# Side-chain changes in a minibinder against a DUF2948 domain-containing protein

The target is a DUF2948 domain-containing protein from Candidatus Paracaedibacteraceae, or possibly one domain of it.

Target sequence: MDTHKLKPLKLIAKDLEDLQILAAHLQDAILPFMSMQYDAETKTFRALANRFCWEHVEMEFEGDPLYHRVHSGLEIHNVDKVLHKGFDLTNEAQDYNLLTLHGEIEGAIHLVFSGGSEIRVETDDIHLHLGDVQHPWPTRHKPKHIHEHLEDLKDVS

Starting minibinder sequence: WIDLSFDPDQLREIVQRAMERLEEKVDELDPSNERTDALEAQVRSLMESDASSRELSNFIFILATQRAELESIQATRAYIEALARR

The two are predicted to dock like this:
Amino acid sequence: MDTHKLKPLKLIAKDLEDLQILAAHLQDAILPFMSMQYDAETKTFRALANRFCWEHVEMEFEGDPLYHRVHSGLEIHNVDKVLHKGFDLTNEAQDYNLLTLHGEIEGAIHLVFSGGSEIRVETDDIHLHLGDVQHPWPTRHKPKHIHEHLEDLKDVS
Amino acid sequence: WIDLSFDPDQLREIVQRAMERLEEKVDELDPSNERTDALEAQVRSLMESDASSRELSNFIFILATQRAELESIQATRAYIEALARR
Repeated sequence: MDTHKLKPLKLIAKDLEDLQILAAHLQDAILPFMSMQYDAETKTFRALANRFCWEHVEMEFEGDPLYHRVHSGLEIHNVDKVLHKGFDLTNEAQDYNLLTLHGEIEGAIHLVFSGGSEIRVETDDIHLHLGDVQHPWPTRHKPKHIHEHLEDLKDVS
Repeated sequence: WIDLSFDPDQLREIVQRAMERLEEKVDELDPSNERTDALEAQVRSLMESDASSRELSNFIFILATQRAELESIQATRAYIEALARR
């Protein structure tokens, strides 16, 4: 198993189209709440993400699908304010499943988590980095994603 | 909507809880592992100092990263065990 030979992901998003690509790589990522931090002096929001490696989803080992996850750093720059709702502040170590990440024309980026938790990042100048920080590990589980299901429903029409 | 911000006392509490969660994960995987001793000493040093919010936040991120590494080890073991059962 050659998981250590996988090329690390490094993405930069500078507009809404780039953001959609970056968001696709974060589908069903798992983020610890305590890693979600905002530094007002540098105007930077950061978080650690356990992401599914969608870019390698076609890999096989001995004829069977071989999937991967990896820990990545997410950084959002040019951030004026970060707001949150629906997080359990009594357990700062709790992990949250990211459903969607999207931008608004009026200067916000939203991170929407399962269970109704949400982060709103206020910025007028989209600038995000997503970069793998550790080696990937194997898994047999491919996440089921609402995005994939909604696309299937769209085709059934 | 609530601002995502923590004062230094809140950050100190989060450091201690993050250390506790890391110790729990180490105990699950390898109870004889002494790797956390250095991190425990760093926590004590931070609690005794006038550490800035940035220093506390950075250490929280370090602790989160360490726990994440152990989670990947645990997941790798689960994968290997599942493969062996096939």

All structures and effects on binding described here are computed with a model, not measured.

## 1. Y79R

The first change puts arginine in place of Tyr79 in the binder's third helix, where the tyrosine lies against the target's Met1, Leu66, Pro138, Thr139 and Arg140. The design comes out far behind the starting sequence in the prediction.

Arg79 keeps none of that packing and brings its positive charge near target Arg140. Lost surface contact and repulsion probably both contribute. The starting sequence remains the working design.

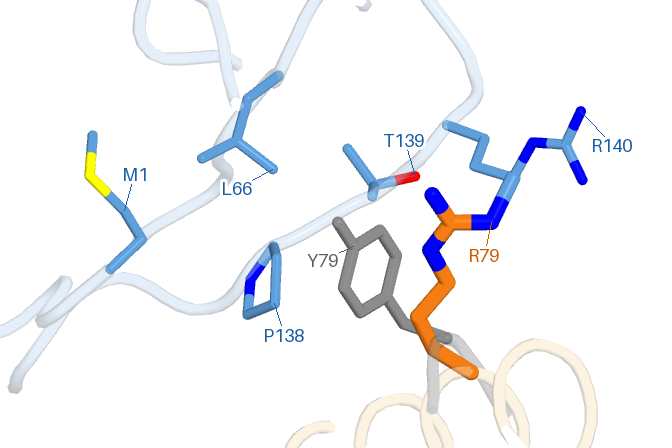
Y79R, with the old side chain in gray, the new one in orange, and target residues Met1, Leu66, Pro138, Thr139 and Arg140 in blue. Dashes in these pictures mark polar contacts in a single prediction; the description keeps to bonds found in a majority of the models.

## 2. Y79L

Leucine replaces the same tyrosine, whose ring spans the target patch from Met1 and Leu66 to Arg140. The calculation disfavors the change.

Leu79 reaches only Pro138 and Arg140, and the binder's nearby Ala75 loses contact with target Trp137. Hydrophobic character alone seems insufficient here, perhaps because a branched aliphatic group covers less of the patch than a broad ring.

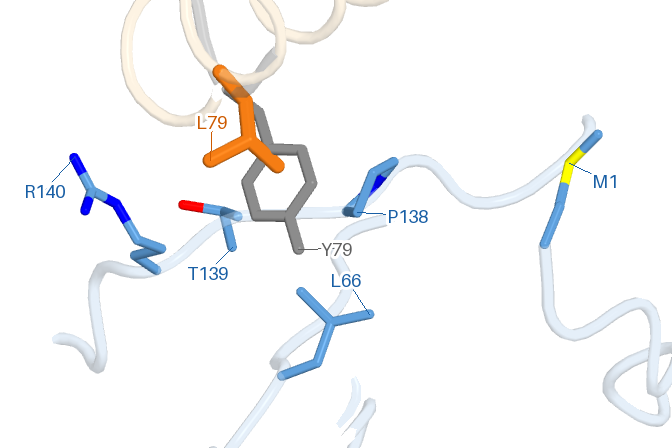
Y79L beside target residues Met1, Leu66, Pro138, Thr139 and Arg140.

## 3. Y79K

This design exchanges binder Tyr79, with its packing around target Pro138 and Arg140, for lysine. Binding is predicted to be severely impaired.

Lys79 still touches Pro138 but places a positive charge beside Arg140. Farther away, binder Ala18 and Ile60 both lose target Met34. Lysine, like arginine, costs more than neutral leucine, which suggests that repulsion adds to the penalty for removing the ring.

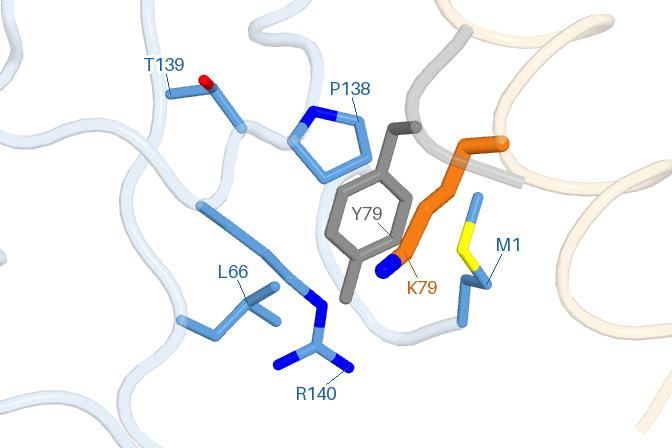
Y79K with target residues Met1, Leu66, Pro138, Thr139 and Arg140.

## 4. N58Y

Asn58, in the binder's third helix, hydrogen-bonds to Arg46 on a target strand, and here becomes tyrosine. The change is predicted to destabilize the complex greatly.

Tyr58 finds no lasting partner on the target, and binder Phe61, a turn along the helix, loses its contacts with Arg46 and Ala47. The bulky ring probably cannot fit where the small amide does, so it both forfeits a hydrogen bond and disturbs its neighbor.

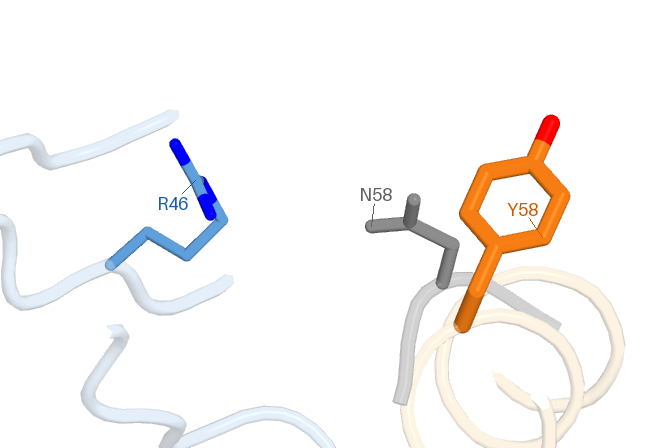
N58Y and target residue Arg46.

## 5. A68N

Asparagine takes the place of binder Ala68, a third-helix residue resting against target His71. This design comes out behind in the prediction.

Asn68 stays against His71 and adds a backbone-mediated hydrogen bond with it, while binder Ala64 loses target Met34. The new bond may not repay that loss and the cost of stripping water from an amide.

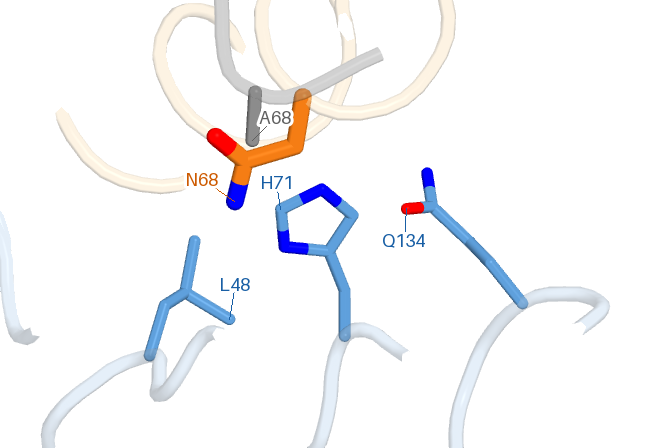
A68N among target residues Leu48, His71 and Gln134.

## 6. F61L

Phe61 of the binder's third helix covers the target strand residues Ser35, Arg46, Ala47 and Leu48. With leucine in its place, predicted binding is essentially unchanged, and the working design keeps phenylalanine.

Leu61 retains Ser35 and Arg46, gives up Ala47 and Leu48, and picks up Gln37. These shifts may roughly cancel, suggesting that the site does not strictly require an aromatic ring.

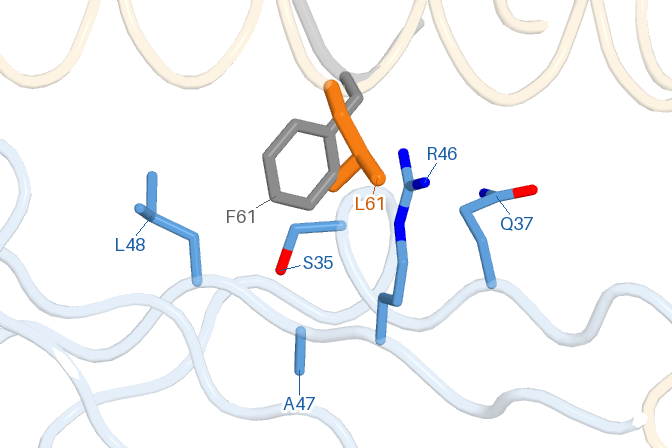
F61L with target residues Ser35, Gln37, Arg46, Ala47 and Leu48.

## 7. R17Y

In the binder's first helix, Arg17 forms a salt bridge with Glu92 on a target loop. Changing it to tyrosine is predicted to impair binding.

Tyr17 lies against the target's Met34, Glu92 and Ala93 and hydrogen-bonds to the Ala93 backbone. However, the salt bridge is gone, as is the one between binder Asp3 and target Lys81, and binder Glu13 now sits near the like charge of Glu92. The poorer electrostatics appear to outweigh the added packing.

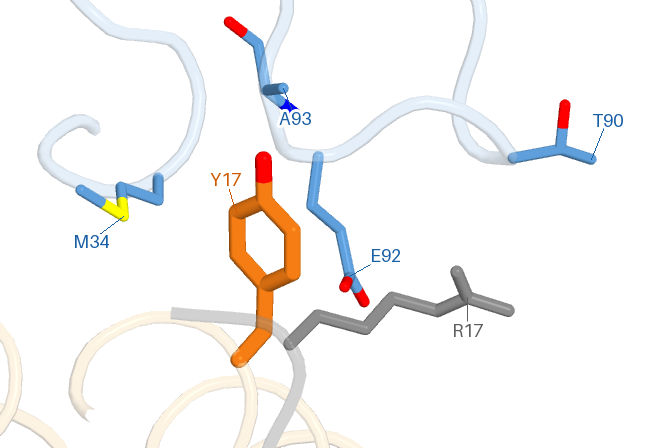
R17Y beside target residues Met34, Thr90, Glu92 and Ala93.

## 8. Y79N

Binder Tyr79, which contacts the target's Met1, Leu66 and Pro138 through Arg140, becomes asparagine. The result is disfavored by the calculation.

Asn79 touches Pro138 and hydrogen-bonds to its backbone but leaves the rest of the patch uncovered. As with leucine, the likely cost is the missing ring, without the further burden of a positive charge.

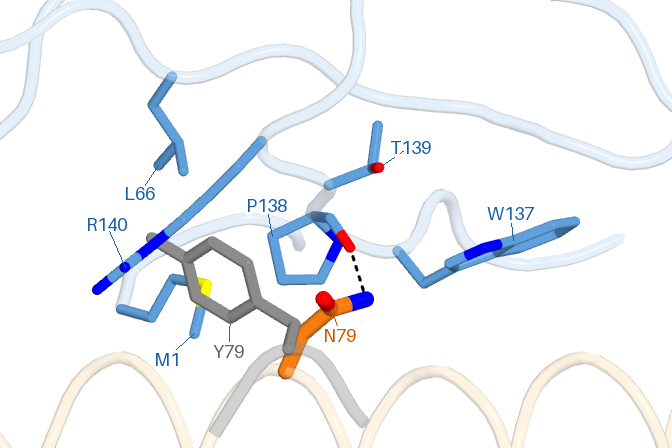
Y79N with target residues Met1, Leu66, Trp137, Pro138, Thr139 and Arg140.

## 9. T65N

Thr65 in the binder's third helix, linked to target Gln134 by a backbone-mediated hydrogen bond, is changed to asparagine. The prediction puts this design behind the working design.

Asn65 keeps that link and adds a further hydrogen bond to Gln134, so the contacts do not explain the outcome.

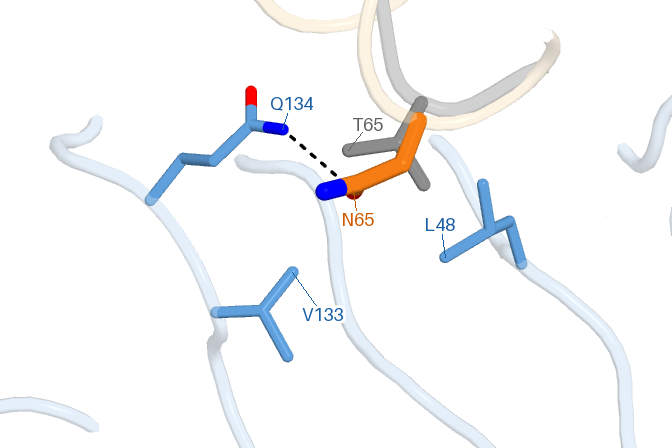
T65N near target residues Leu48, Val133 and Gln134.

## 10. L4R

Arginine replaces Leu4 in the binder's N-terminal loop. The leucine nestles among the target's Phe33, Phe45, Val82 and His84, with its backbone hydrogen-bonded to that of Val82. The change is predicted to destabilize the complex.

Arg4 keeps most of these contacts, hydrogen-bonds to the backbones of target Phe33 and Met36, and pairs with target Glu92. Yet it loses Phe45, and the salt bridges from binder Asp3 to Lys81 and binder Arg17 to Glu92 disappear. The arginine seems to trade away existing ion pairs while suiting the hydrophobic site less well.

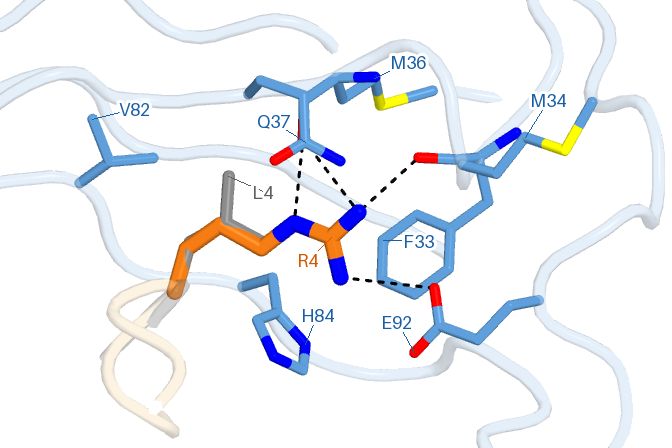
L4R among target residues Phe33, Met34, Met36, Gln37, Val82, His84 and Glu92.

## 11. F61M

Methionine replaces binder Phe61, which lies across the target's Ser35, Arg46, Ala47 and Leu48. The calculation favors the change, and it enters the working design.

Met61 keeps steady contact only with Ser35, so the contacts do not account for the gain. An unbranched, flexible chain might settle here with less strain than phenylalanine or leucine, but that is conjecture.

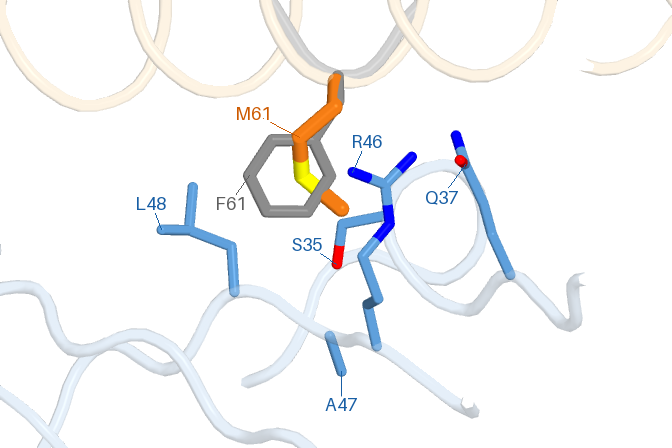
F61M beside target residues Ser35, Gln37, Arg46, Ala47 and Leu48.

## 12. M61W

The binder's Met61, in contact with target Ser35, now becomes tryptophan. This design comes out ahead of the methionine version in the prediction and becomes the working design.

Trp61 keeps Ser35 and regains Arg46, Ala47 and Leu48, while binder Arg21 gains a salt bridge with target Glu92. The indole meets the same residues as the original phenylalanine and plausibly covers them more fully. Size cannot be the whole explanation, since methionine is also favored over phenylalanine.

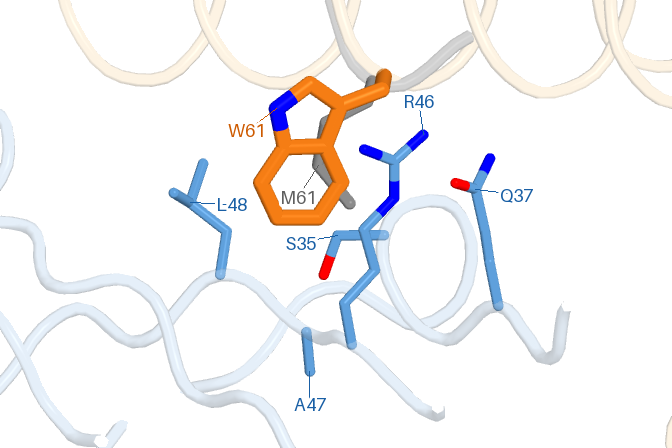
M61W with target residues Ser35, Gln37, Arg46, Ala47 and Leu48.

## 13. I2V

Ile2, in the binder's N-terminal loop, leans on target His84 and shares a backbone-to-backbone hydrogen bond with it. Shortening it to valine leaves the prediction about level, and isoleucine stays.

Val2 loses the packing but preserves the hydrogen bond. This position probably contributes more through its main chain than through its side chain.

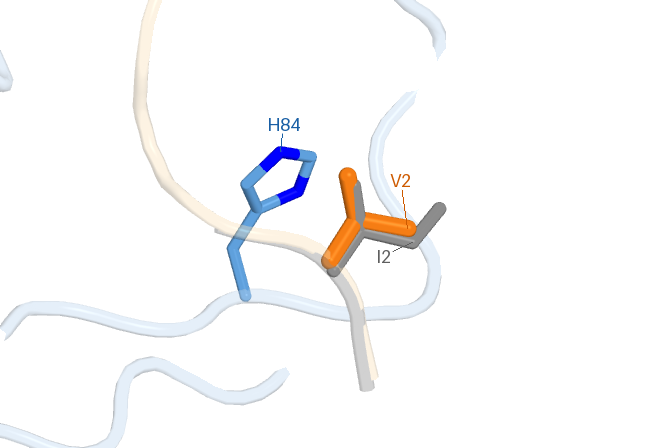
I2V and target residue His84.

## 14. L4V

Valine is substituted for binder Leu4, which in the working design touches the target's Phe33, Gln37, Phe45, Val82 and His84. The calculation strongly disfavors this design.

Val4 holds the backbone bond to Val82 and lies along Val82, Leu83 and His84, but no longer reaches Phe33, Gln37 or Phe45. Binder Asp3 and Arg21 also lose their salt bridges. Reach appears to matter here: the longer arginine, which still touches Phe33, carries a smaller predicted penalty despite its charge.

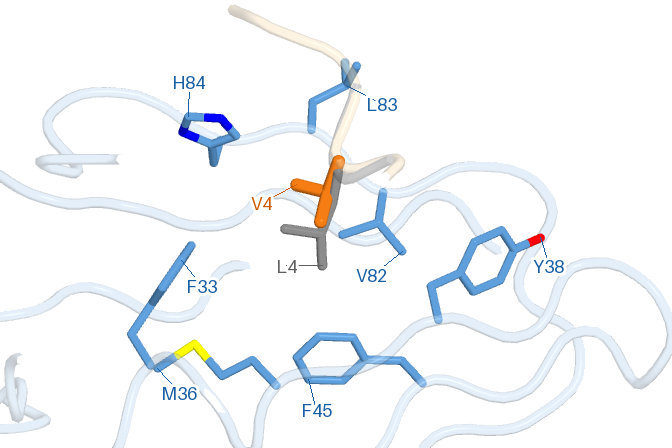
L4V among target residues Phe33, Met36, Tyr38, Phe45, Val82, Leu83 and His84.

## 15. R54L

Arg54, in the binder's third helix, forms salt bridges with the target's Asp39 and Glu41. Replacing it with leucine is predicted to impair binding sharply.

Leu54 only grazes Asp39, and binder Arg21 loses its links to target Asn91 and Glu92. The likeliest cause is that a shorter, nonpolar side chain leaves the acidic pair without a countercharge.

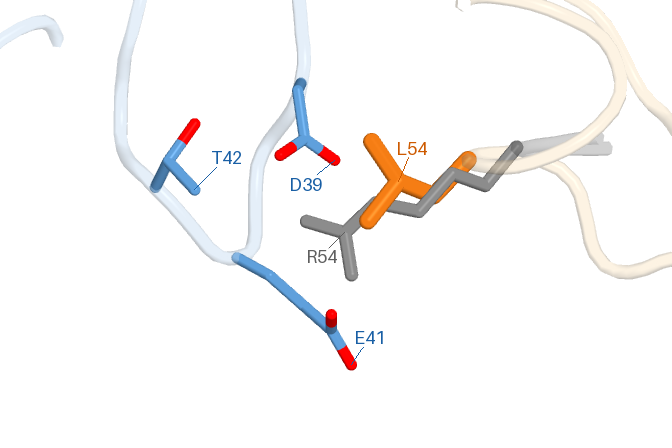
R54L beside target residues Asp39, Glu41 and Thr42.

## What the target asks of a binder

The best design overall is design 12. It differs from the start only by F61W, reached by way of methionine, and comes out far ahead of it in the prediction, with a confidently modelled interface.

Final sequence: WIDLSFDPDQLREIVQRAMERLEEKVDELDPSNERTDALEAQVRSLMESDASSRELSNFIWILATQRAELESIQATRAYIEALARR

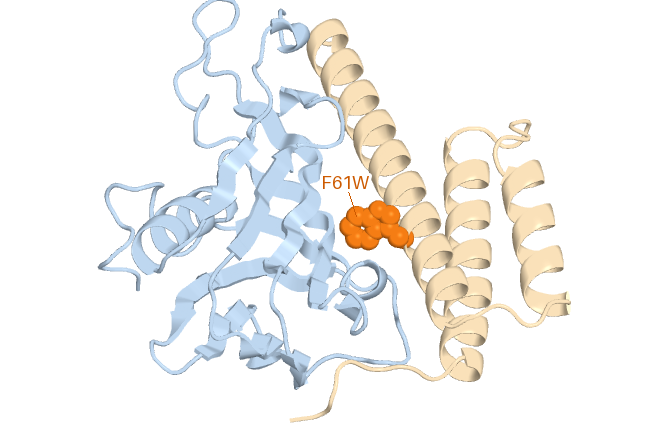
The final complex, with the target in pale blue, the binder in pale orange and the side chain changed by F61W as orange spheres.

The predictions favor a binder anchored by packing at positions 4, 61 and 79. Position 4 does best with leucine, nonpolar and long enough to reach target Phe33 and Phe45. Position 61 accepts several hydrophobic side chains, with tryptophan the most favored of those tried. At position 79, tyrosine's broad ring is preferred over the target patch around Pro138. Position 2 accepts isoleucine or valine, both of which keep the backbone pairing with target His84.

Around these anchors, the calculations favor matched polar partners: binder Arg54 for target Asp39 and Glu41, binder Arg17 for target Glu92, and the compact binder Asn58 for target Arg46.

They disfavor a positive charge at position 79, a shorter or charged residue at 4, a bulky ring at 58, and loss of the charge at 17 or 54. Extra hydrogen bonds are no guarantee of better predicted binding, since asparagine adds one at 65, 68 or 79 and each of those designs comes out behind.